The target is a lysozyme from Variovorax.

Target sequence: MHLADVIAKILNPGLAMLPMAMDTPRARLMLLTIGRQESKFKDRAQVLTGGGKGPARGFWQFEQGGAVKGVMNHPATCEHARRVCDERGVPWDRAAIWAALEQDDLLACAFARLNLWWAPGALPEIGDSAAAWKLYADVTWRPGKPHPETWQGYYNEARAALGV

Starting minibinder: METEAEKFLKFVDEAIKVLEKNPSKEQEYKQIFKDELSNVENPKIKELLKKAASENISLETMIEFLKEIKEILK

Folding the sequences together gives this model.
């Protein structure tokens, strides 16, 4: 999926369900870069070697016992997440939310933004791809098999798509 | 159609509500306000937003500056 389409069809309507302060150029840059890193905005379910389906769901690759649980329970995110689930018609149930993330890109975008929101401090400055990587890899998503070699290219692509 | 003043009023009102419920988000809101300063044309509102983003004030004082902005925009 082209990043221009991700912005228009996913980020714009997805972030509109959250407080306006959560929709910033820094946040959009993180969301586009992480989405490219996690799924390339191609598959909404984790594809295993050999073609099986893994435990991650949505373009930001949420696991039920990981970020789904975390966003639902954290005091800074839980009420926002519940309101988004109500708006999207998804029961306030971890398994139901996890399953819906595969089919609902707006829900997935909102949960990705909230997975950044709970982290302490400001989002990295635009241009600081190393700080952006640390927030993604060490603090929020914490991928088991990180691929830092692809990050800078995706980060640059996301900046170009946002015009920042 | 929502005016820029109406959009900014909604932004400030939401910020007050979030900060009252989640005081731990103070530092993130300060950075958001600093980043927003370049988009604010009204000099009274810009000065108040700059004060709200100041590092040497309490959360309560920050919220009071936001409430002043809200009153100007009403």
């Amino acid at each position: 999926m082209h990043l221009a389409d991700v912005i228009a069809k996913i980020l714009n309507p997805g972030l509109a369900m959250l407080p306006m302060a959560m929709d910033t150029p820094r946040a959009r840059l993180m969301l586009l870069t992480i989405g490219r890193q996690e799924s390339k905005f191609k598959d909404r379910a984790q594809v295993l070697t050999g073609g099986g389906k893994g435990p991650a769901r949505g373009f930001w690759q949420f696991e039920q016992g990981g970020a789904v649980k975390g966003v639902m329970n954290h005091p800074a995110t839980c009420e926002h997440a519940r309101r988004v689930c109500d708006e999207r018609g998804v029961p306030w149930d971890r398994a139901a939310i996890w399953a819906a993330l595969e089919q609902d890109d707006l829900l997935a975008c909102a949960f990705a933004r909230l997975n950044l929101w709970w982290a302490p401090g400001a989002l990295p400055e635009i241009g600081d791809s190393a700080a952006a990587w640390k927030l993604y890899a060490d603090v929020t998503w914490r991928p088991g098999k990180p691929h830092p070699e692809t990050w800078q290219g995706y980060y640059n692509e996301a900046r170009a798509a946002l015009g920042v | 159609m929502e005016t820029e003043a109406e959009k900014f009023l909604k932004f400030v009102d939401e910020a007050i509500k979030v900060l009252e419920k989640n005081p731990s988000k103070e530092q993130e809101y300060k950075q958001i306000f600093k980043d927003e300063l370049s988009n604010v044309e009204n000099p009274k509102i810009k000065e108040l937003l700059k004060k709200a983003a100041s590092e040497n004030i309490s959360l309560e004082t920050m919220i009071e500056f936001l409430k002043e902005i809200k009153e100007i925009l009403k």

All structures and binding outcomes here come from prediction rather than measurement.

## Positions 1, 40 and 61

What happens when the binder's Met1 changes to Ser, Val40 to Ile and Thr61 to Lys? None has a steady contact with the target, and the set is predicted to be neutral. The replacements also stay clear, although binder Asn22 gains a hydrogen bond to the backbone of target Pro75. The starting sequence remains the working design.

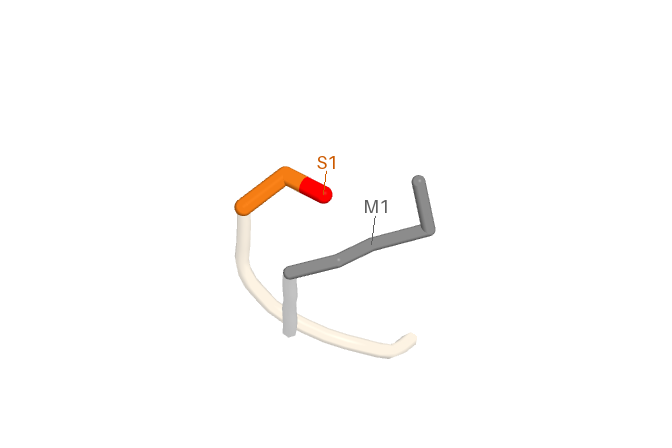
Met1 to Ser, with no target residue close enough to draw; close-ups show old side chains in gray, new ones in orange and target residues in blue. Here and below, any dashes link polar atoms that lie close in one sampled model; the discussion ignores those that don't recur across predictions.

## Positions 7, 25 and 35

How does the binder take Lys7 to Gln, Lys25 to Tyr and Asp35 to Glu? Lys7 grazes target Met20, Lys25 packs against target Trp117 and hydrogen-bonds to its backbone, and Asp35 forms a salt bridge with target Arg26. Computed binding goes down sharply, and the candidate is dropped. No reliable pose emerges, possibly because a rigid tyrosine cannot copy lysine's flexible reach.

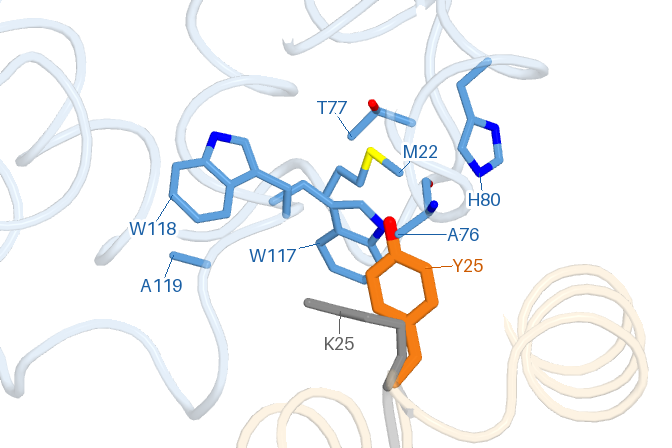
Lys25 to Tyr, laid onto the earlier pose, near target Ala76, His80, Trp117 and Ala119.

## Positions 11, 29 and 35

What about Phe11 to Lys, Tyr29 to Pro and Asp35 to Glu? Phe11 rests on target Met20 and Ala21, Tyr29 on target Ala21 and Trp117, and Asp35 pairs with target Arg26. Predicted binding is far weaker, so none is kept. The binder finds no convincing placement. Lysine brings charge to a nonpolar patch and proline tends to break helices, so either could be responsible.

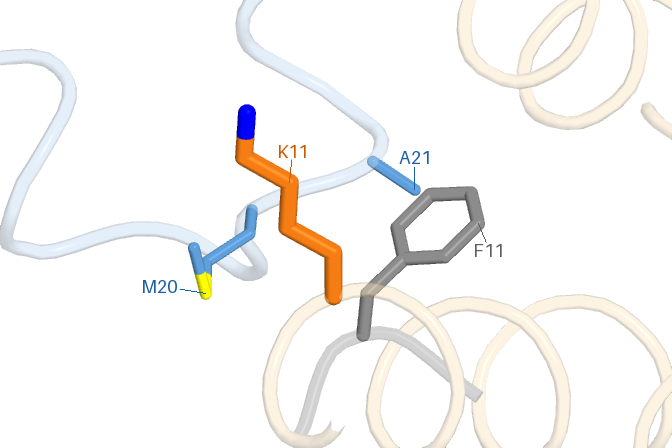
Phe11 to Lys beside target Met20 and Ala21.

## Positions 22, 31 and 36

What follows from Asn22 to Phe, Gln31 to Asn and Glu36 to Tyr? Asn22, in a loop, touches target Ala76. On the second helix, Gln31 lies against target Arg26 and Ala122, while Glu36 has no steady partner. Computed binding goes up greatly, and this becomes the working design.

Phe22 covers target Pro75 and Ala76, Tyr36 reaches target Met20, and Asn31 keeps only target Arg26. Binder Gln27 and Glu28 now meet target Ala122, and Glu28 hydrogen-bonds to the backbone of target Leu123. Binder Lys10 and Glu14 let go of target Met20, and Lys21 of target Glu79. Burying nonpolar surface under the new rings plausibly outweighs those losses, though no change is tested alone.

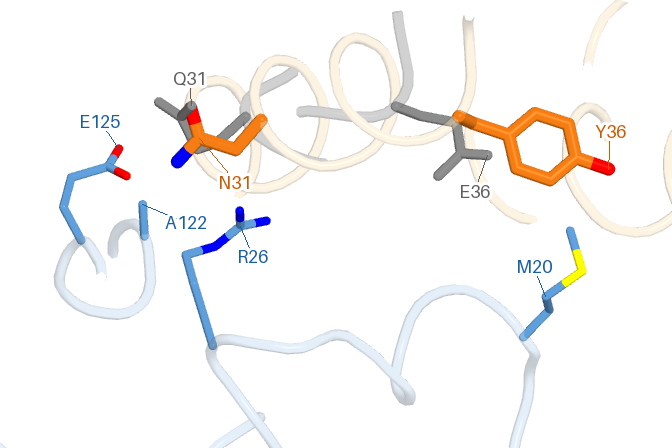
Gln31 to Asn and Glu36 to Tyr, with target Met20, Arg26 and Ala122.

## Positions 22 and 31

Where do Phe22 to Gln and Asn31 to Asp lead? Phe22 sits on target Pro75 and Ala76, and Asn31 on target Arg26. The pair is predicted to be strongly deleterious and is set aside. No dependable pose remains. Losing the ring's nonpolar cover is a likely cause, though the aspartate may contribute.

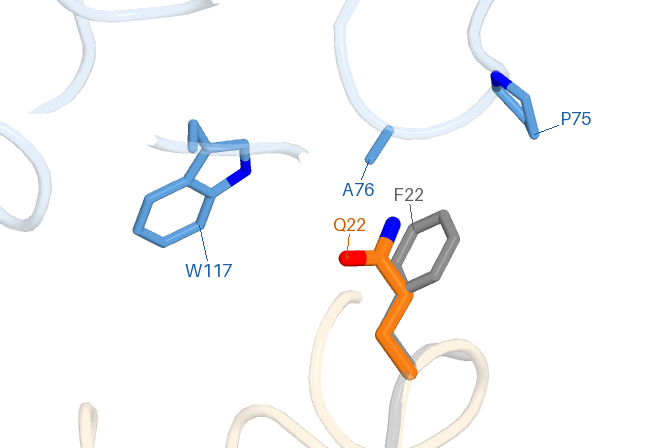
Phe22 to Gln, laid onto the earlier pose, near target Pro75, Ala76 and Trp117.

## Positions 65 and 68

What do Phe65 to Tyr and Glu68 to Gln do? Both lie on the fourth helix, without steady target contacts. Predicted binding is stronger, and both enter the working design. Neither new residue engages the target, so contacts do not explain the gain.

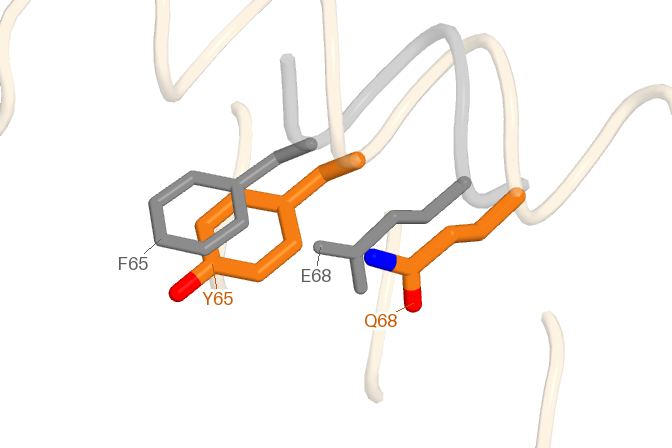
Phe65 to Tyr and Glu68 to Gln, with no target residue in drawing range.

## Positions 4, 13 and 41

And Glu4 to Pro, Asp13 to Glu and Glu41 to Lys? The first two are in the first helix and the third in a loop, none with a lasting target partner. The set is predicted to be beneficial and is carried forward. No direct contact appears, so any effect is presumably through the binder's fold or charge.

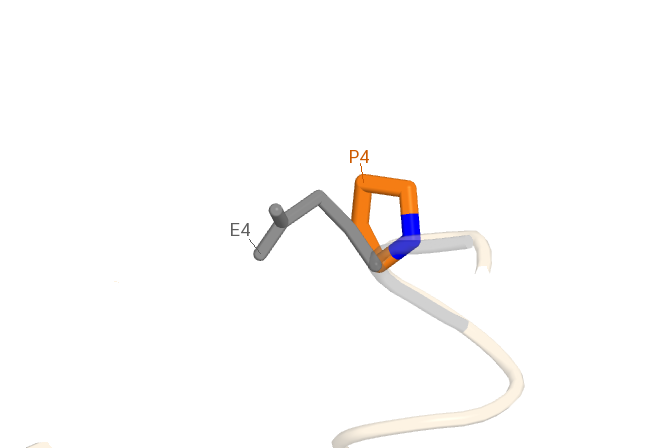
Glu4 to Pro, with no target residue nearby.

## Positions 21, 29 and 36

How do Lys21 to Glu, Tyr29 to Phe and Tyr36 to Glu fare? Lys21 brushes target Pro75, and Tyr29 packs against target Ala21 and Trp117. Tyr36 covers target Met20 and, in the working design, hydrogen-bonds to the backbone of target Met20 and Asp23. Computed binding goes down steeply, and the working design stands.

Phe29 preserves the packing, but neither glutamate holds the target, and binder Asp35 loses its salt bridge. Removing Tyr36, which offers both a ring and a hydroxyl, seems the likeliest cause.

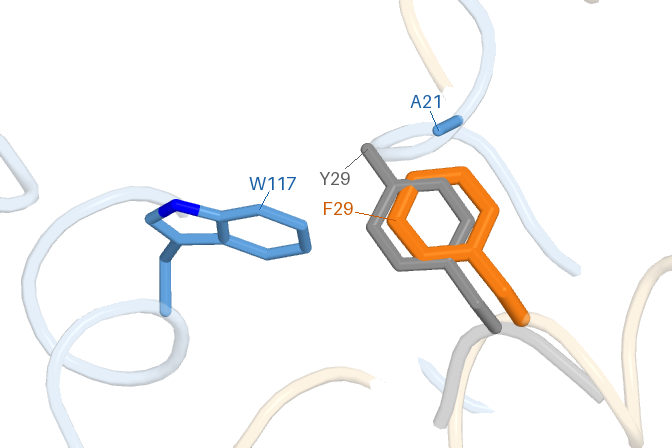
Tyr29 to Phe against target Ala21 and Trp117.

## Positions 31, 35 and 36

What if Asn31 changes to Gln, Asp35 to Glu and Tyr36 to Glu? Asn31 packs on target Arg26 with a backbone hydrogen bond, Asp35 pairs with the same arginine, and Tyr36 holds target Met20 and Asp23. Predicted binding is much weaker, and the candidate is discarded.

Glu35 keeps the salt bridge, and Gln31 reaches target Ala122 and Leu123, but Glu36 only skims target Met20. Binder Glu28 trades target Leu123 for Arg113 and Trp117. The salt bridge is apparently not enough to offset the rest.

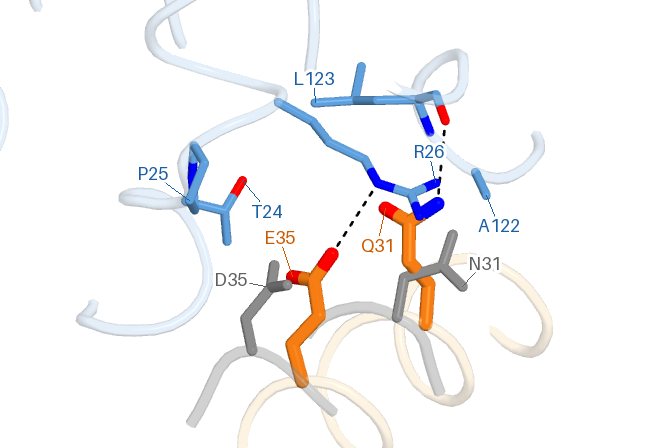
Asn31 to Gln and Asp35 to Glu, with target Arg26, Ala122 and Leu123.

## Positions 31, 35 and 65

What comes of Asn31 to Glu, Asp35 to Ser and Tyr65 to Phe? The first two hold target Arg26, while Tyr65 has no steady contact. The combination is predicted to be highly deleterious and is not adopted.

Glu31 takes over the salt bridge, and Ser35 just grazes target Thr24 and Pro25. Binder Glu28 again leaves target Leu123, and Lys25 loses a hydrogen bond to the backbone of target Ala119. A longer residue at 31 may displace Glu28, even with Tyr36 retained.

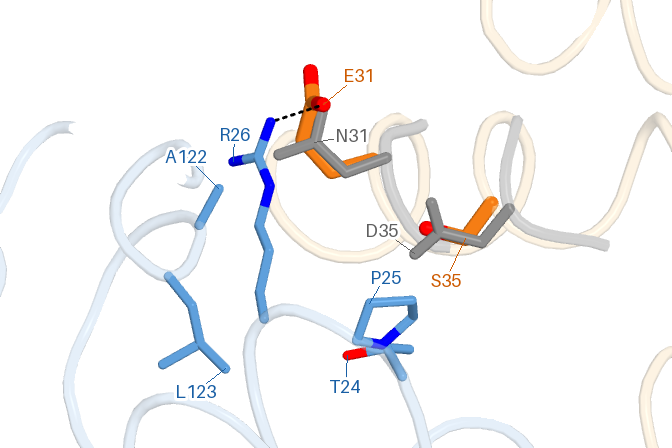
Asn31 to Glu and Asp35 to Ser, near target Thr24, Pro25 and Arg26.

## Positions 2 and 62

How does the binder respond to Glu2 to Leu and Met62 to Gln? Neither steadily touches the target. Computed binding holds about level, and the working design is unchanged. The replacements also stay off the interface, which probably explains the tolerance.

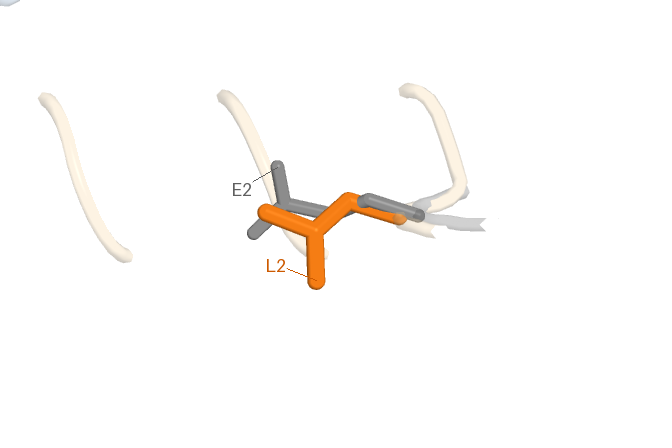
Glu2 to Leu, with no target residue close enough to show.

## Positions 18, 27 and 35

What results from Val18 to Phe, Gln27 to Phe and Asp35 to His? Val18 lightly touches target Trp117, Gln27 rests on target Ala122, and Asp35 pairs with target Arg26. Predicted binding is weaker, so these are left behind.

Phe18 packs against target Ala76 and Trp117, Phe27 hardly reaches target Ala122, and His35 lies on target Thr24 and Pro25. The added packing seemingly fails to repay the lost salt bridge and looser contact at 27.

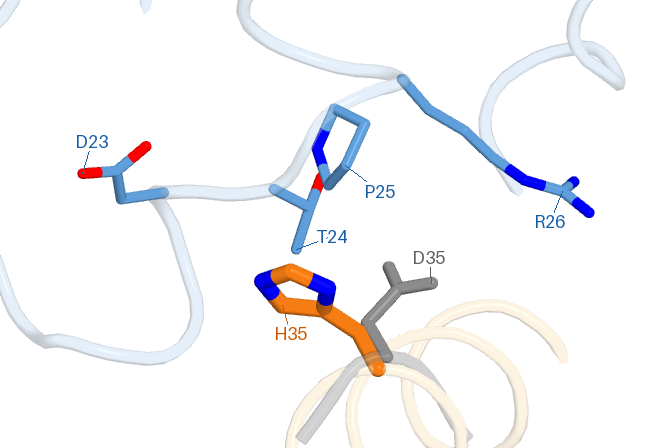
Asp35 to His near target Thr24, Pro25 and Arg26.

## Positions 28, 31 and 35

What is the effect of Glu28 to Phe, Asn31 to Thr and Asp35 to Asn? Glu28 packs on target Ala122 and Leu123 and bonds to the latter's backbone, while the other two hold target Arg26. Computed binding goes down heavily, and nothing is retained. No trustworthy pose forms, perhaps because several neighboring polar contacts are disturbed at once.

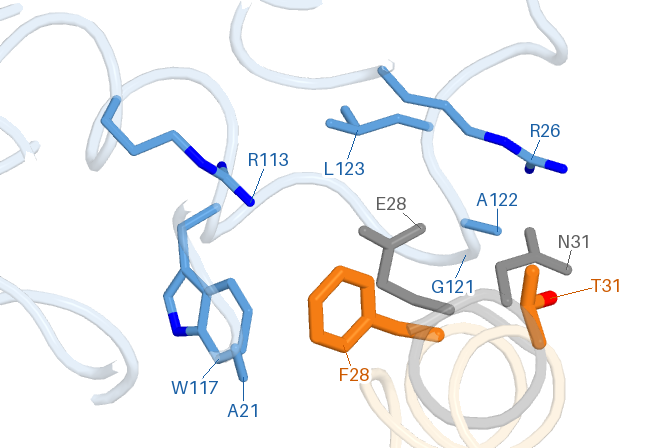
Glu28 to Phe and Asn31 to Thr, with target Arg26, Arg113, Ala122 and Leu123.

## Positions 14, 29 and 32

How about Glu14 to Met, Tyr29 to His and Ile32 to Val? Glu14 skims target Pro19 and His80, while Tyr29 and Ile32 both press on target Ala21 and Trp117. Predicted binding is far weaker, and the working design stays. The pose becomes uncertain. Smaller residues at 29 and 32, one of them more polar, probably leave this nonpolar patch poorly filled.

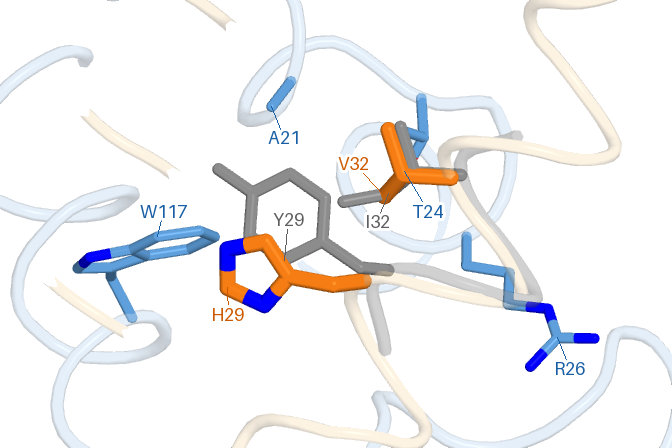
Ile32 to Val and Tyr29 to His, beside target Ala21 and Trp117.

## Positions 17, 21 and 22

What happens with Lys17 to Ile, Lys21 to His and Phe22 to Trp? The lysines make glancing contact with target Glu79 and Pro75, respectively, and Phe22 covers target Pro75 and Ala76. The set is predicted to be markedly deleterious and is passed over.

Trp22 keeps the same partners, but Ile17 and His21 have none. Farther away, binder Asp35 loses its salt bridge and Tyr36 its hydrogen bond to target Met20. The bigger ring may shift the binder, although losing the lysines could also matter.

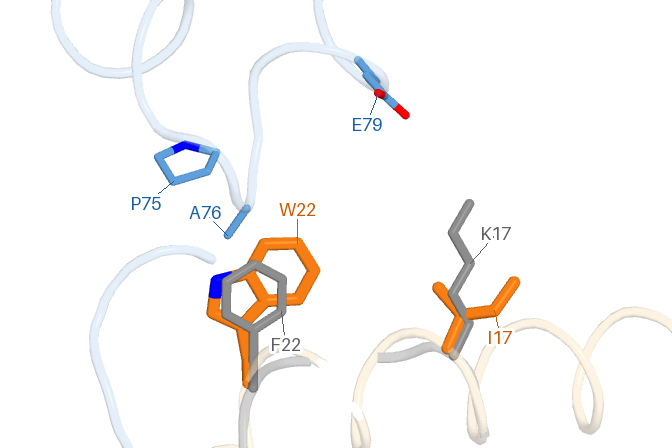
Phe22 to Trp and Lys17 to Ile, with target Pro75, Ala76 and Glu79.

## Positions 31, 36 and 65

How do Asn31 to Gln, Tyr36 to Glu and Tyr65 to Phe work together? Asn31 holds target Arg26, Tyr36 holds target Met20 and Asp23, and Tyr65 is off the interface. Computed binding goes down a long way, and the candidate is not kept.

Gln31 hydrogen-bonds to target Arg26, but Glu36 scarcely meets target Met20, and binder Glu28 again swaps target Leu123 for Arg113 and Trp117. That swap accompanies every lengthening of Asn31, suggesting that a short side chain leaves Glu28 room.

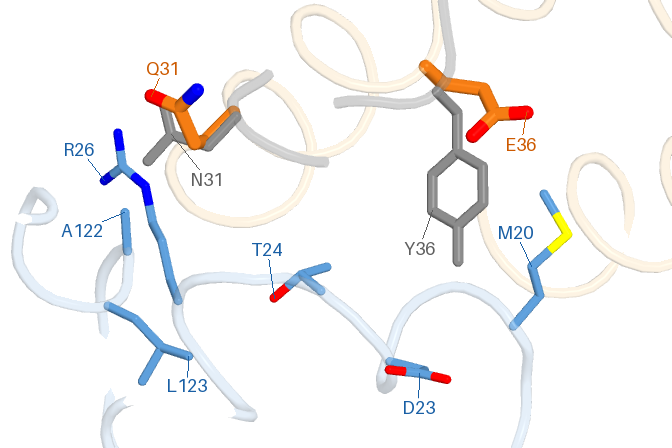
Asn31 to Gln and Tyr36 to Glu, with target Met20, Asp23, Arg26 and Leu123.

## What the target wants

Which design comes out best? It carries Pro4, Glu13, Phe22, Asn31, Tyr36, Lys41, Tyr65 and Gln68, and its predicted binding is far stronger than the starting design's, with a confidently modelled interface.

Final minibinder: METPAEKFLKFVEEAIKVLEKFPSKEQEYKNIFKDYLSNVKNPKIKELLKKAASENISLETMIEYLKQIKEILK

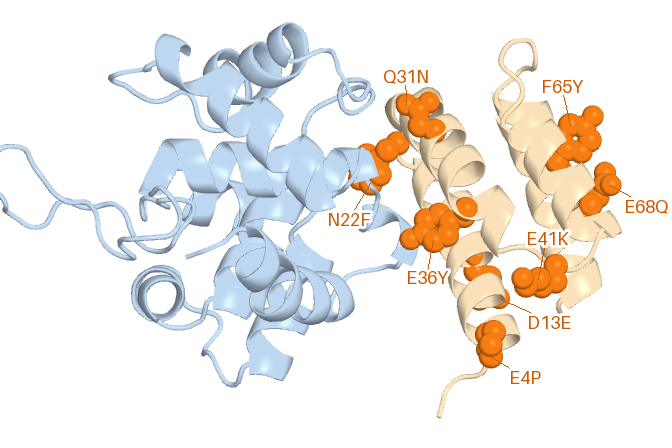
The final complex, with the target in pale blue, the binder in pale orange and side chains that differ from the start as orange spheres.

What do the predictions favor? They favor large nonpolar side chains on the target's Met20, Ala21 and Trp117, supplied by binder Phe11, Tyr29 and Ile32. They also favor Phe22 over target Pro75 and Ala76, and Tyr36 covering target Met20 while bonding to nearby backbone. Polar residues complete the interface: a short Asn31 and an acidic Asp35 at target Arg26, Gln27 at target Ala122, Glu28 at target Leu123, and Lys25 reaching the backbone of target Trp117 and Ala119.

The predictions argue against charge at binder positions 11 and 36, proline or histidine at 29, shrinking 32, lengthening 31, glutamine or tryptophan at 22, and aromatic rings at 25 or 28. Because every candidate combines changes, these preferences are inferences about individual positions.